# Mutating a minibinder against MsrB

The target is peptide methionine sulfoxide reductase MsrB.

Target sequence: MSTSDKISKSEDEWRRQLTPIQYDILRKRGTERPFSGAYHNHHVDGVYHCAGCGLDLFRSDAKFDSGCGWPSYFQPTASDRIIEKPDNSHGMVRTEVICRRCGGHLGHVFNDGPAPTGLRYCINSAAITFIPDPPAPKPE

Starting binder sequence: QPAYWLSIFVNGKAVMGVPLEIDGDRYRASPVDDKPYRPEKLPAEDTFRVTVEGKSYRARLFPAP

This is the structural model for those sequences.
Amino acid sequence: MSTSDKISKSEDEWRRQLTPIQYDILRKRGTERPFSGAYHNHHVDGVYHCAGCGLDLFRSDAKFDSGCGWPSYFQPTASDRIIEKPDNSHGMVRTEVICRRCGGHLGHVFNDGPAPTGLRYCINSAAITFIPDPPAPKPE
Amino acid sequence: QPAYWLSIFVNGKAVMGVPLEIDGDRYRASPVDDKPYRPEKLPAEDTFRVTVEGKSYRARLFPAP
Repeated sequence: MSTSDKISKSEDEWRRQLTPIQYDILRKRGTERPFSGAYHNHHVDGVYHCAGCGLDLFRSDAKFDSGCGWPSYFQPTASDRIIEKPDNSHGMVRTEVICRRCGGHLGHVFNDGPAPTGLRYCINSAAITFIPDPPAPKPE
Repeated sequence: QPAYWLSIFVNGKAVMGVPLEIDGDRYRASPVDDKPYRPEKLPAEDTFRVTVEGKSYRARLFPAP
């Protein structure tokens, strides 16, 4: 894992930058309630970025409706955008998904997803923001 | 933070989630039923039925993100 692209801020700096819910999710590893976030039922072409640092994490073409109440993706934009860590909390064996650049908690990844990967990246809406794709250029 | 959530379906669409609460060595989906669930003993089916305020709904169990 490259450390050259990481950023670090004090918790006070994060609190000033982030909304309370973003801070609770990204920095305190909280979980938003299902069906409550902006992106669990969001179907617009574009890119989802880390709400903490702006790193591109997931594209809309990997997004699918899982029924779980959180935005779900079958792969990140690239494997080097996230860190996957074992998580044995709550008596479960899960894999935590973390933003590579700022270390923000995003959610977890599961093996119950669709083709082509079989993976479900289950992500808190408050951990991401969305930038729509630009309109296609008009032909001359 | 709850480790598991039940997605409740209405007309084939997931519309809400209900947390599983740990109570000793048992789990409880409140308010959907009065019988505890243990996550390691999940139903064999993708969906099962739960009762919420006297009405029956289809549900699926998901681990929290």

All structures and outcomes here come from computational prediction, and none has been confirmed by experiment.

## A14Y

Problem: The starting design is the first reference, the best design so far. Its A14, in strand 2, packs against target F35 and G67. How does tyrosine fare there?

Solution: The variant scores below the reference and is dropped. It has no reliable predicted pose, but tyrosine may be too large for a spot so close to the target's loops.

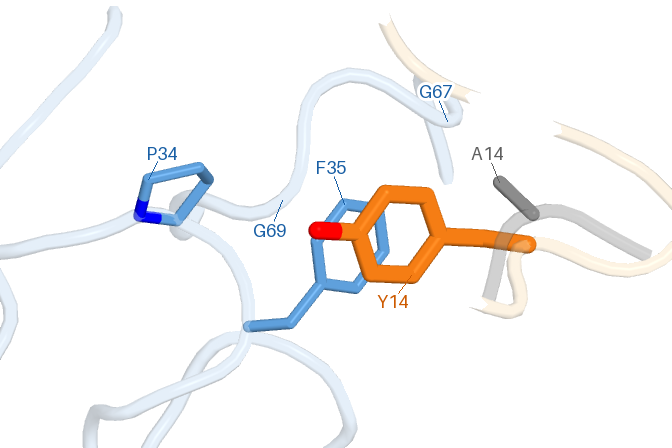
A14Y laid onto the earlier pose near target F35 and G67, with the old side chain gray, the new one orange and target residues blue. These views use one predicted model apiece and draw its polar contacts as dashes; a bond that most other predictions lack is treated as absent in the text.

## Q1H, A14L and P65V

Problem: Binder Q1 touches target G30 and T31 and hydrogen-bonds to the T31 backbone, while A14 meets target F35 and G67. The last residue, P65, packs against target T31, W70 and C122, and its backbone bonds to T31. What happens when all three change?

Solution: Binding is predicted to suffer greatly, so the reference stands. The binder cannot be placed with confidence, and no single mutation can be blamed.

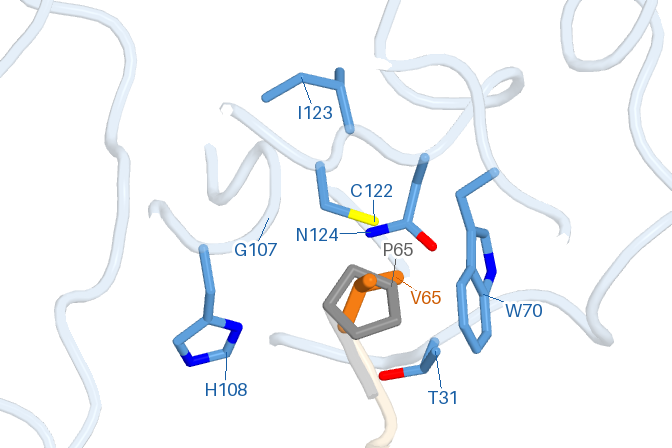
P65V near target T31, W70 and C122.

## W5S, A14L and R60L

Problem: Binder W5, in strand 1, lies against target R33, P34 and W70. A14 touches target F35 and G67, and R60, in strand 6, grazes target S66. What do a serine and two leucines do?

Solution: This variant scores below the reference and is discarded. Its pose is uncertain. Losing the broad tryptophan ring and crowding position 14 are both plausible causes.

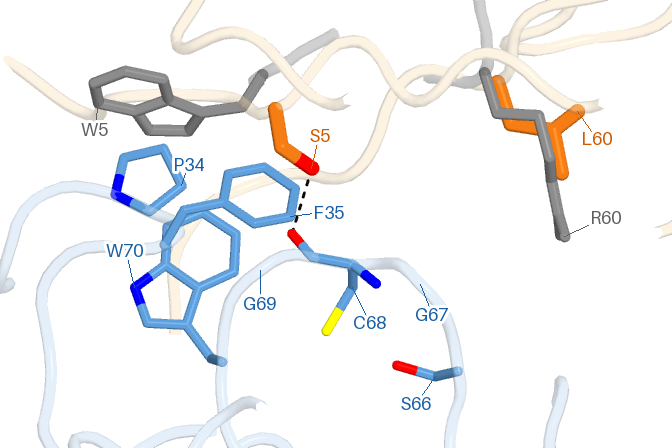
W5S and R60L with target P34, S66 and W70.

## P65A

Problem: Binder P65 rests on target T31, W70 and C122, with a backbone hydrogen bond to T31. What if the chain ends in alanine?

Solution: The variant scores far above the reference and replaces it. A65 keeps the T31 bond and the packing on W70 and C122, and adds a backbone bond to target H108. Its packing on T31 goes, as does binder Q1's bond to that residue. Removing the proline ring probably frees the backbone to reach H108 while leaving a side chain small enough to fit.

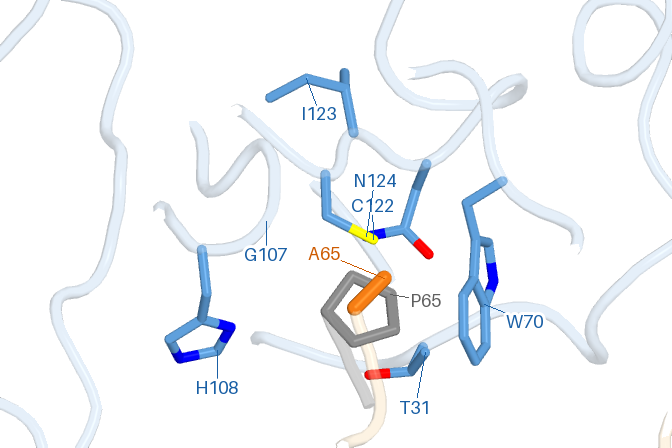
P65A among target T31, W70, H108 and C122.

## A65F

Problem: Binder A65 now bonds to target T31 and H108 and touches W70 and C122. How does phenylalanine compare?

Solution: It is predicted to impair binding severely, and alanine stays. No dependable pose emerges. The ring probably cannot fit where a methyl group sits.

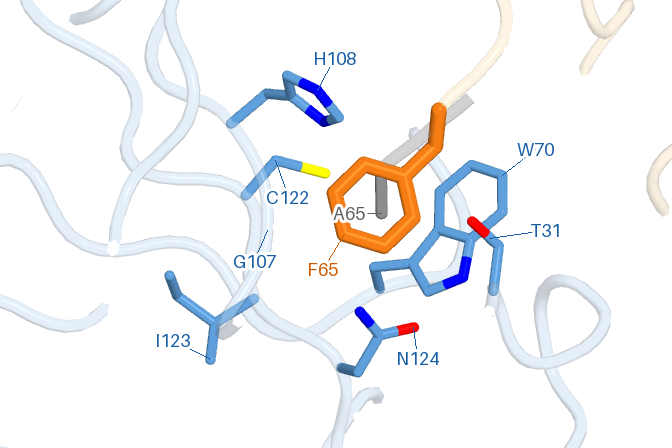
A65F beside target W70, H108 and C122.

## W5Y, P36E and A65P

Problem: Binder W5 contacts target R33, P34 and W70, loop residue P36 has no steady partner, and A65 bonds to target T31 and H108. What is the effect of mutating them together?

Solution: The variant falls far below the reference and is dropped. Y5 keeps P34 and W70 but loses R33. P65 regains packing on T31 but loses the H108 bond, and binder A3 picks up target H90. Either loss could matter, and this variant cannot separate them.

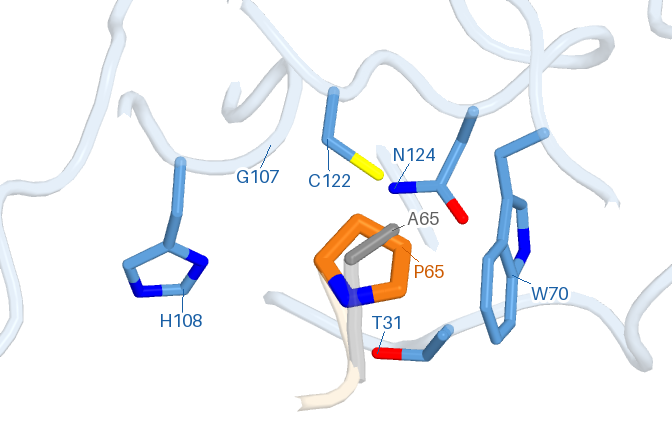
A65P with target T31, W70 and H108.

## W5E, A64V and A65T

Problem: Binder W5 packs against target R33, P34 and W70. In the binder's tail, the A64 backbone bonds to target R94, and that of A65 to target T31 and H108. How do glutamate, valine and threonine fare?

Solution: Predicted binding is much poorer, and the reference is kept. No trustworthy pose is available. Glutamate may suit the ring-rich patch poorly, and branched side chains may crowd the tail.

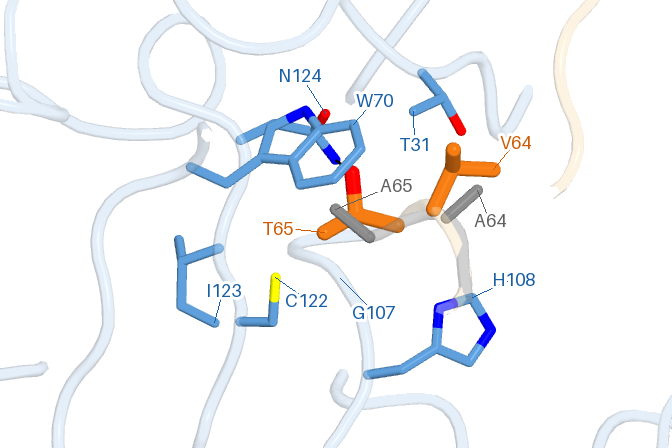
A65T and A64V near target T31, W70 and H108.

## D33E and E45P

Problem: Binder D33 and E45 lie in loops, neither in steady contact with the target. What follows from lengthening one and making the other proline?

Solution: The pair scores above the reference, and both mutations are carried forward. Neither new residue makes a steady contact, so the interface does not explain the gain. Proline might stiffen its loop, but neither mutation is tested alone.

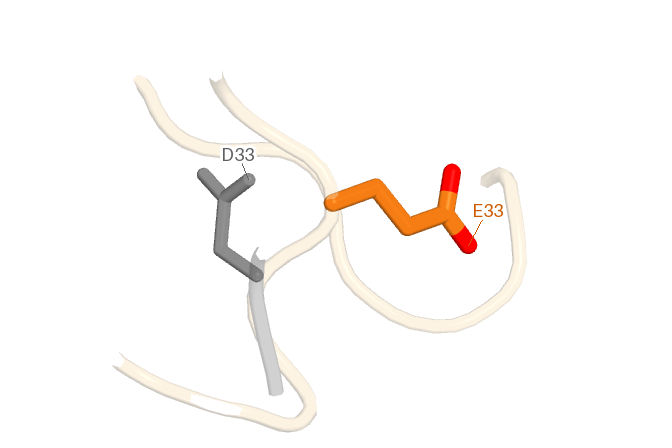
D33E, with no target residue close enough to be drawn.

## W5Y and A65P

Problem: Binder W5 still meets target R33, P34 and W70, and A65 still bonds to target T31 and H108. What do these two mutations do with binder P36 left alone?

Solution: They are predicted to impair binding sharply and are not kept. Again Y5 loses R33 and P65 loses the H108 bond. A large drop therefore does not require P36E.

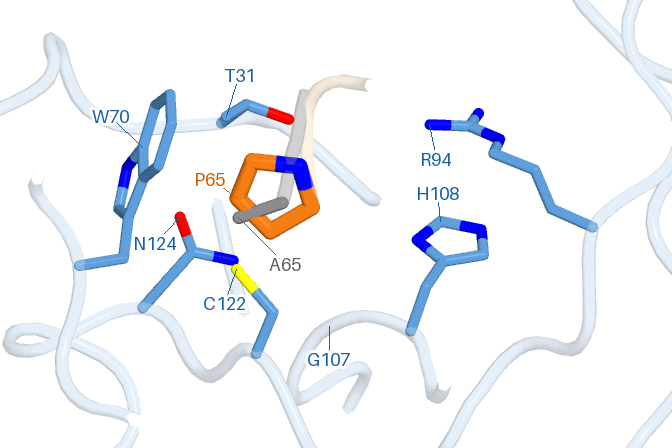
A65P near target T31, R94 and H108.

## A3M

Problem: Binder A3, in the opening loop, touches target M92. What does the longer methionine do?

Solution: The variant scores about level with the reference, so A3 remains. M3 reaches target H90 as well as M92. There seems to be room here, but the extra contact brings no predicted benefit.

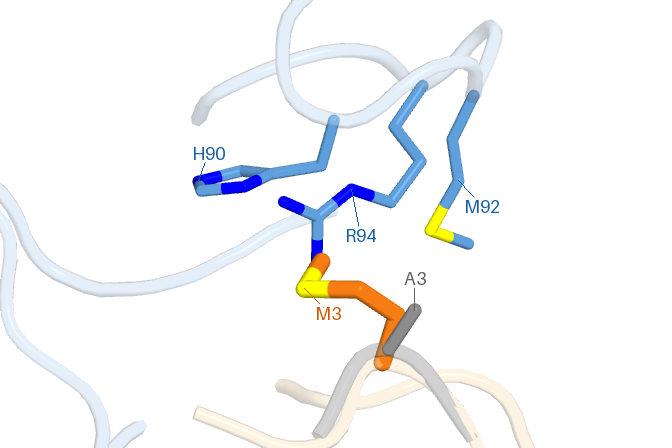
A3M with target H90, M92 and R94.

## F62M

Problem: Binder F62, in strand 6, packs against target G67, C68 and R120. How does another hydrophobic residue, methionine, compare?

Solution: It scores far below the reference, and F62 is retained. M62 holds only C68. Elsewhere, binder R60 loses a salt bridge with target D112, and binder A3 gains target H90. The flat ring probably spans this patch in a way that a flexible chain cannot.

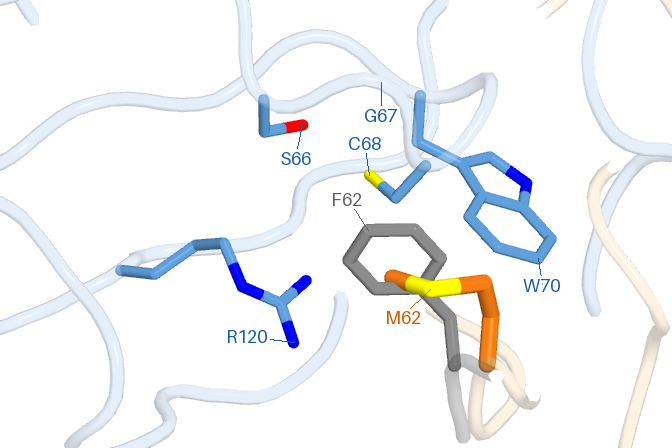
F62M beside target G67, C68 and R120.

## A64S

Problem: Binder A64 hydrogen-bonds through its backbone to target R94. What does adding a hydroxyl group do?

Solution: Predicted binding is essentially unchanged, and the reference stays. S64 makes the same bond, presumably because a backbone contact depends little on which small side chain is present.

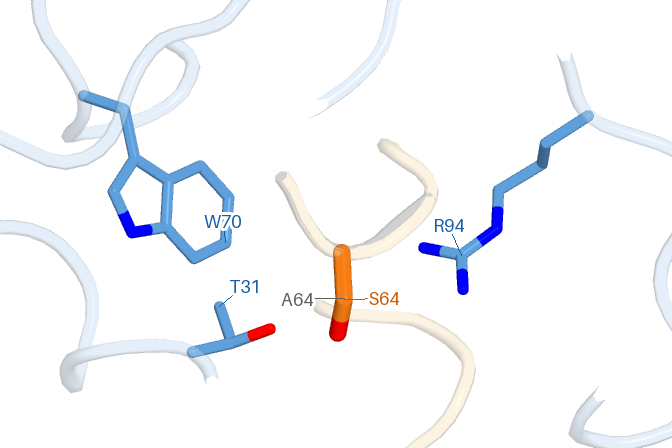
A64S near target T31, W70 and R94.

## A65P

Problem: Binder A65 bonds to target T31 and H108 and packs against W70 and C122. What happens when proline is the only change?

Solution: The variant scores far below the reference and is set aside. P65 adds packing on T31 but gives up the H108 bond, which suggests that the bond is worth more. Proline alone suffices for a large drop, so the cost of the earlier W5Y remains unknown.

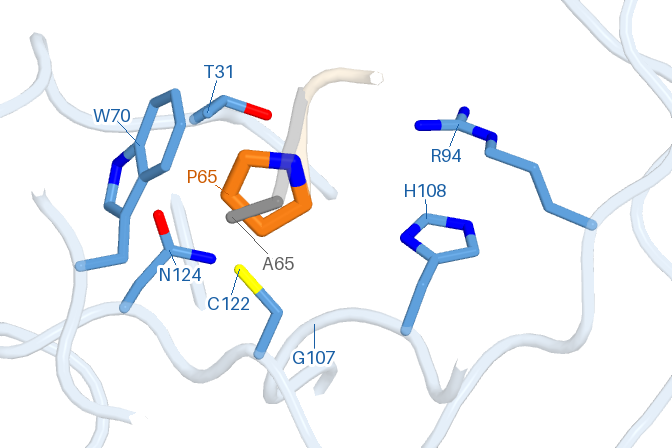
A65P among target T31, W70, H108 and C122.

## S7V and A65R

Problem: Binder S7, in strand 1, hydrogen-bonds to the backbone of target G67, while A65 sits against target W70 and C122 and bonds to T31 and H108. What do valine and arginine bring?

Solution: A large loss of binding is predicted, and neither is kept. The binder's placement is uncertain. Valine lacks serine's hydroxyl and arginine probably overfills the terminal site, so either could be responsible.

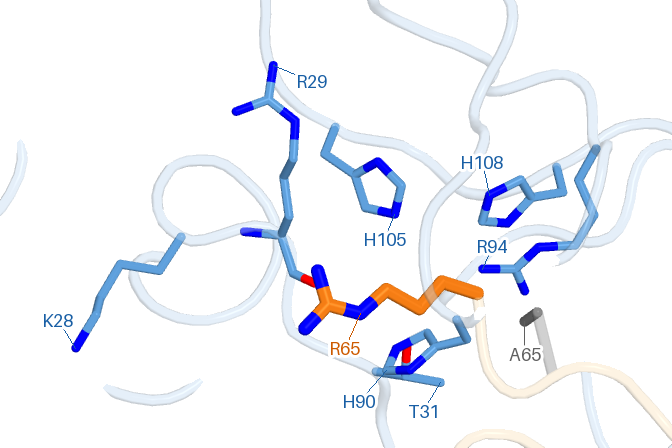
A65R with target T31, R94 and H108.

## P31S, V52T and A64S

Problem: Binder P31, in a loop, and V52, in strand 5, have no lasting target contact. The A64 backbone bonds to target R94. How does a hydroxyl-bearing residue at each position fare?

Solution: The combination is predicted to improve binding and becomes the reference. S64 keeps the R94 bond, S31 and T52 find no steady partner, and binder R60 loses its salt bridge with target D112. These contacts do not account for the gain. Since A64S alone is neutral, the other mutations probably contribute, with or without its help.

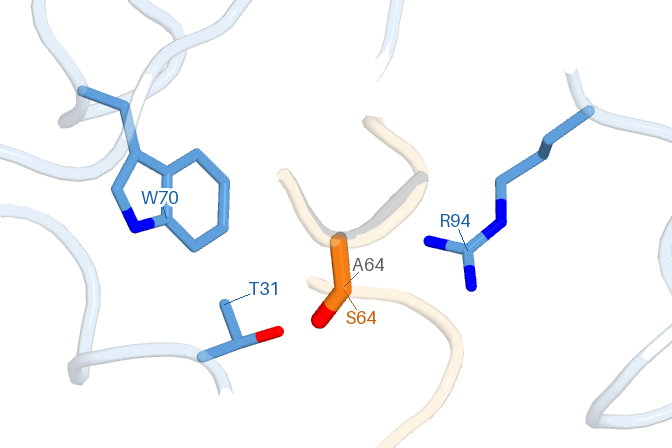
A64S beside target T31, W70 and R94.

## A65P alongside S64

Problem: Binder A65, now following a serine, retains its bonds to target T31 and H108. How does proline fare in this setting?

Solution: It scores far below the reference, so A65 stays. P65 touches target T31, W70 and C122 and bonds to T31, but not to H108. That missing bond is again the likely cause.

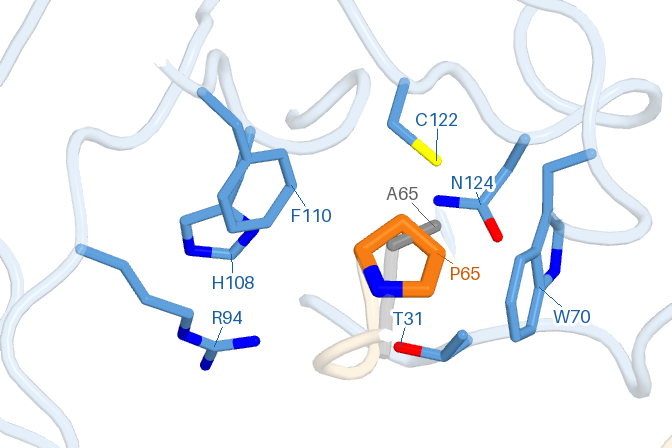
A65P near target T31, W70, H108 and F110.

## S64A and A65P

Problem: Binder S64 bonds to target R94, and A65 to target T31 and H108. What if both return to their starting identities?

Solution: Predicted binding drops steeply, and the reference holds. A64 preserves the R94 bond while P65 loses the H108 bond. Given its effect alone, proline probably explains the result.

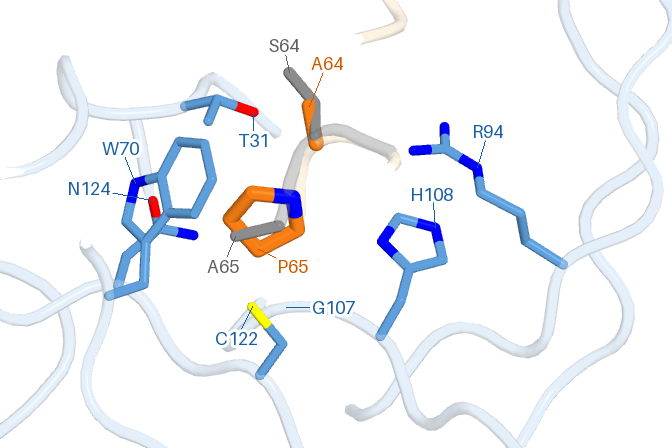
S64A and A65P with target T31, R94 and H108.

## G17V and F62H

Problem: Binder G17, in strand 2, only brushes target P34 and F35, whereas F62 lies against target G67, C68 and R120. What do valine and histidine do?

Solution: The variant scores far below the reference and is dropped. Its pose cannot be trusted. Valine may crowd the target loop, or the smaller, more polar histidine may be a poor substitute for phenylalanine.

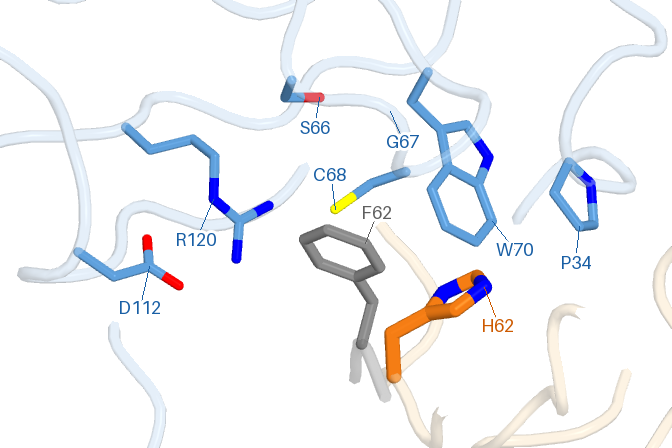
F62H near target G67, C68 and R120.

## The final design

The best design carries P31S, D33E, E45P, V52T, A64S and P65A. It scores far above the start, and its interface is predicted with confidence.

Final binder sequence: QPAYWLSIFVNGKAVMGVPLEIDGDRYRASSVEDKPYRPEKLPAPDTFRVTTEGKSYRARLFPSA

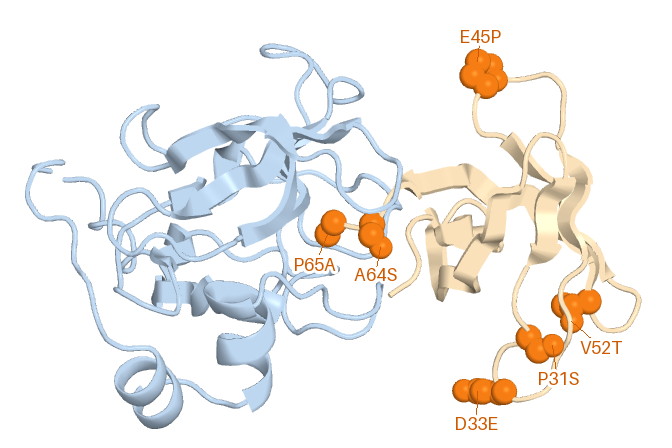
The final complex, with the target pale blue, the binder pale orange and side chains that differ from the start as orange spheres.

## What MsrB wants from a binder

The predictions most clearly favor alanine at binder position 65, packed against target W70 and C122 with its backbone bonded to T31 and H108. They also favor phenylalanine at 62, across target G67, C68 and R120. Position 64 bonds to target R94 as either alanine or serine, and position 3 accepts alanine or methionine beside target M92.

Alanine is favored over tyrosine at 14, against target F35 and G67. Tryptophan at 5, on target P34 and W70, and serine at 7, bonded to target G67, seem worth keeping, though neither is mutated alone. Binder Q1, Y4 and P63 complete the interface at target T31, M92 and F110, respectively, with their individual importance untested. Mutations away from the interface can also help, for reasons the contacts do not reveal.

Above all, the predictions favor avoiding proline or bulk at position 65, a large side chain at 14, and loss of the phenyl ring at 62.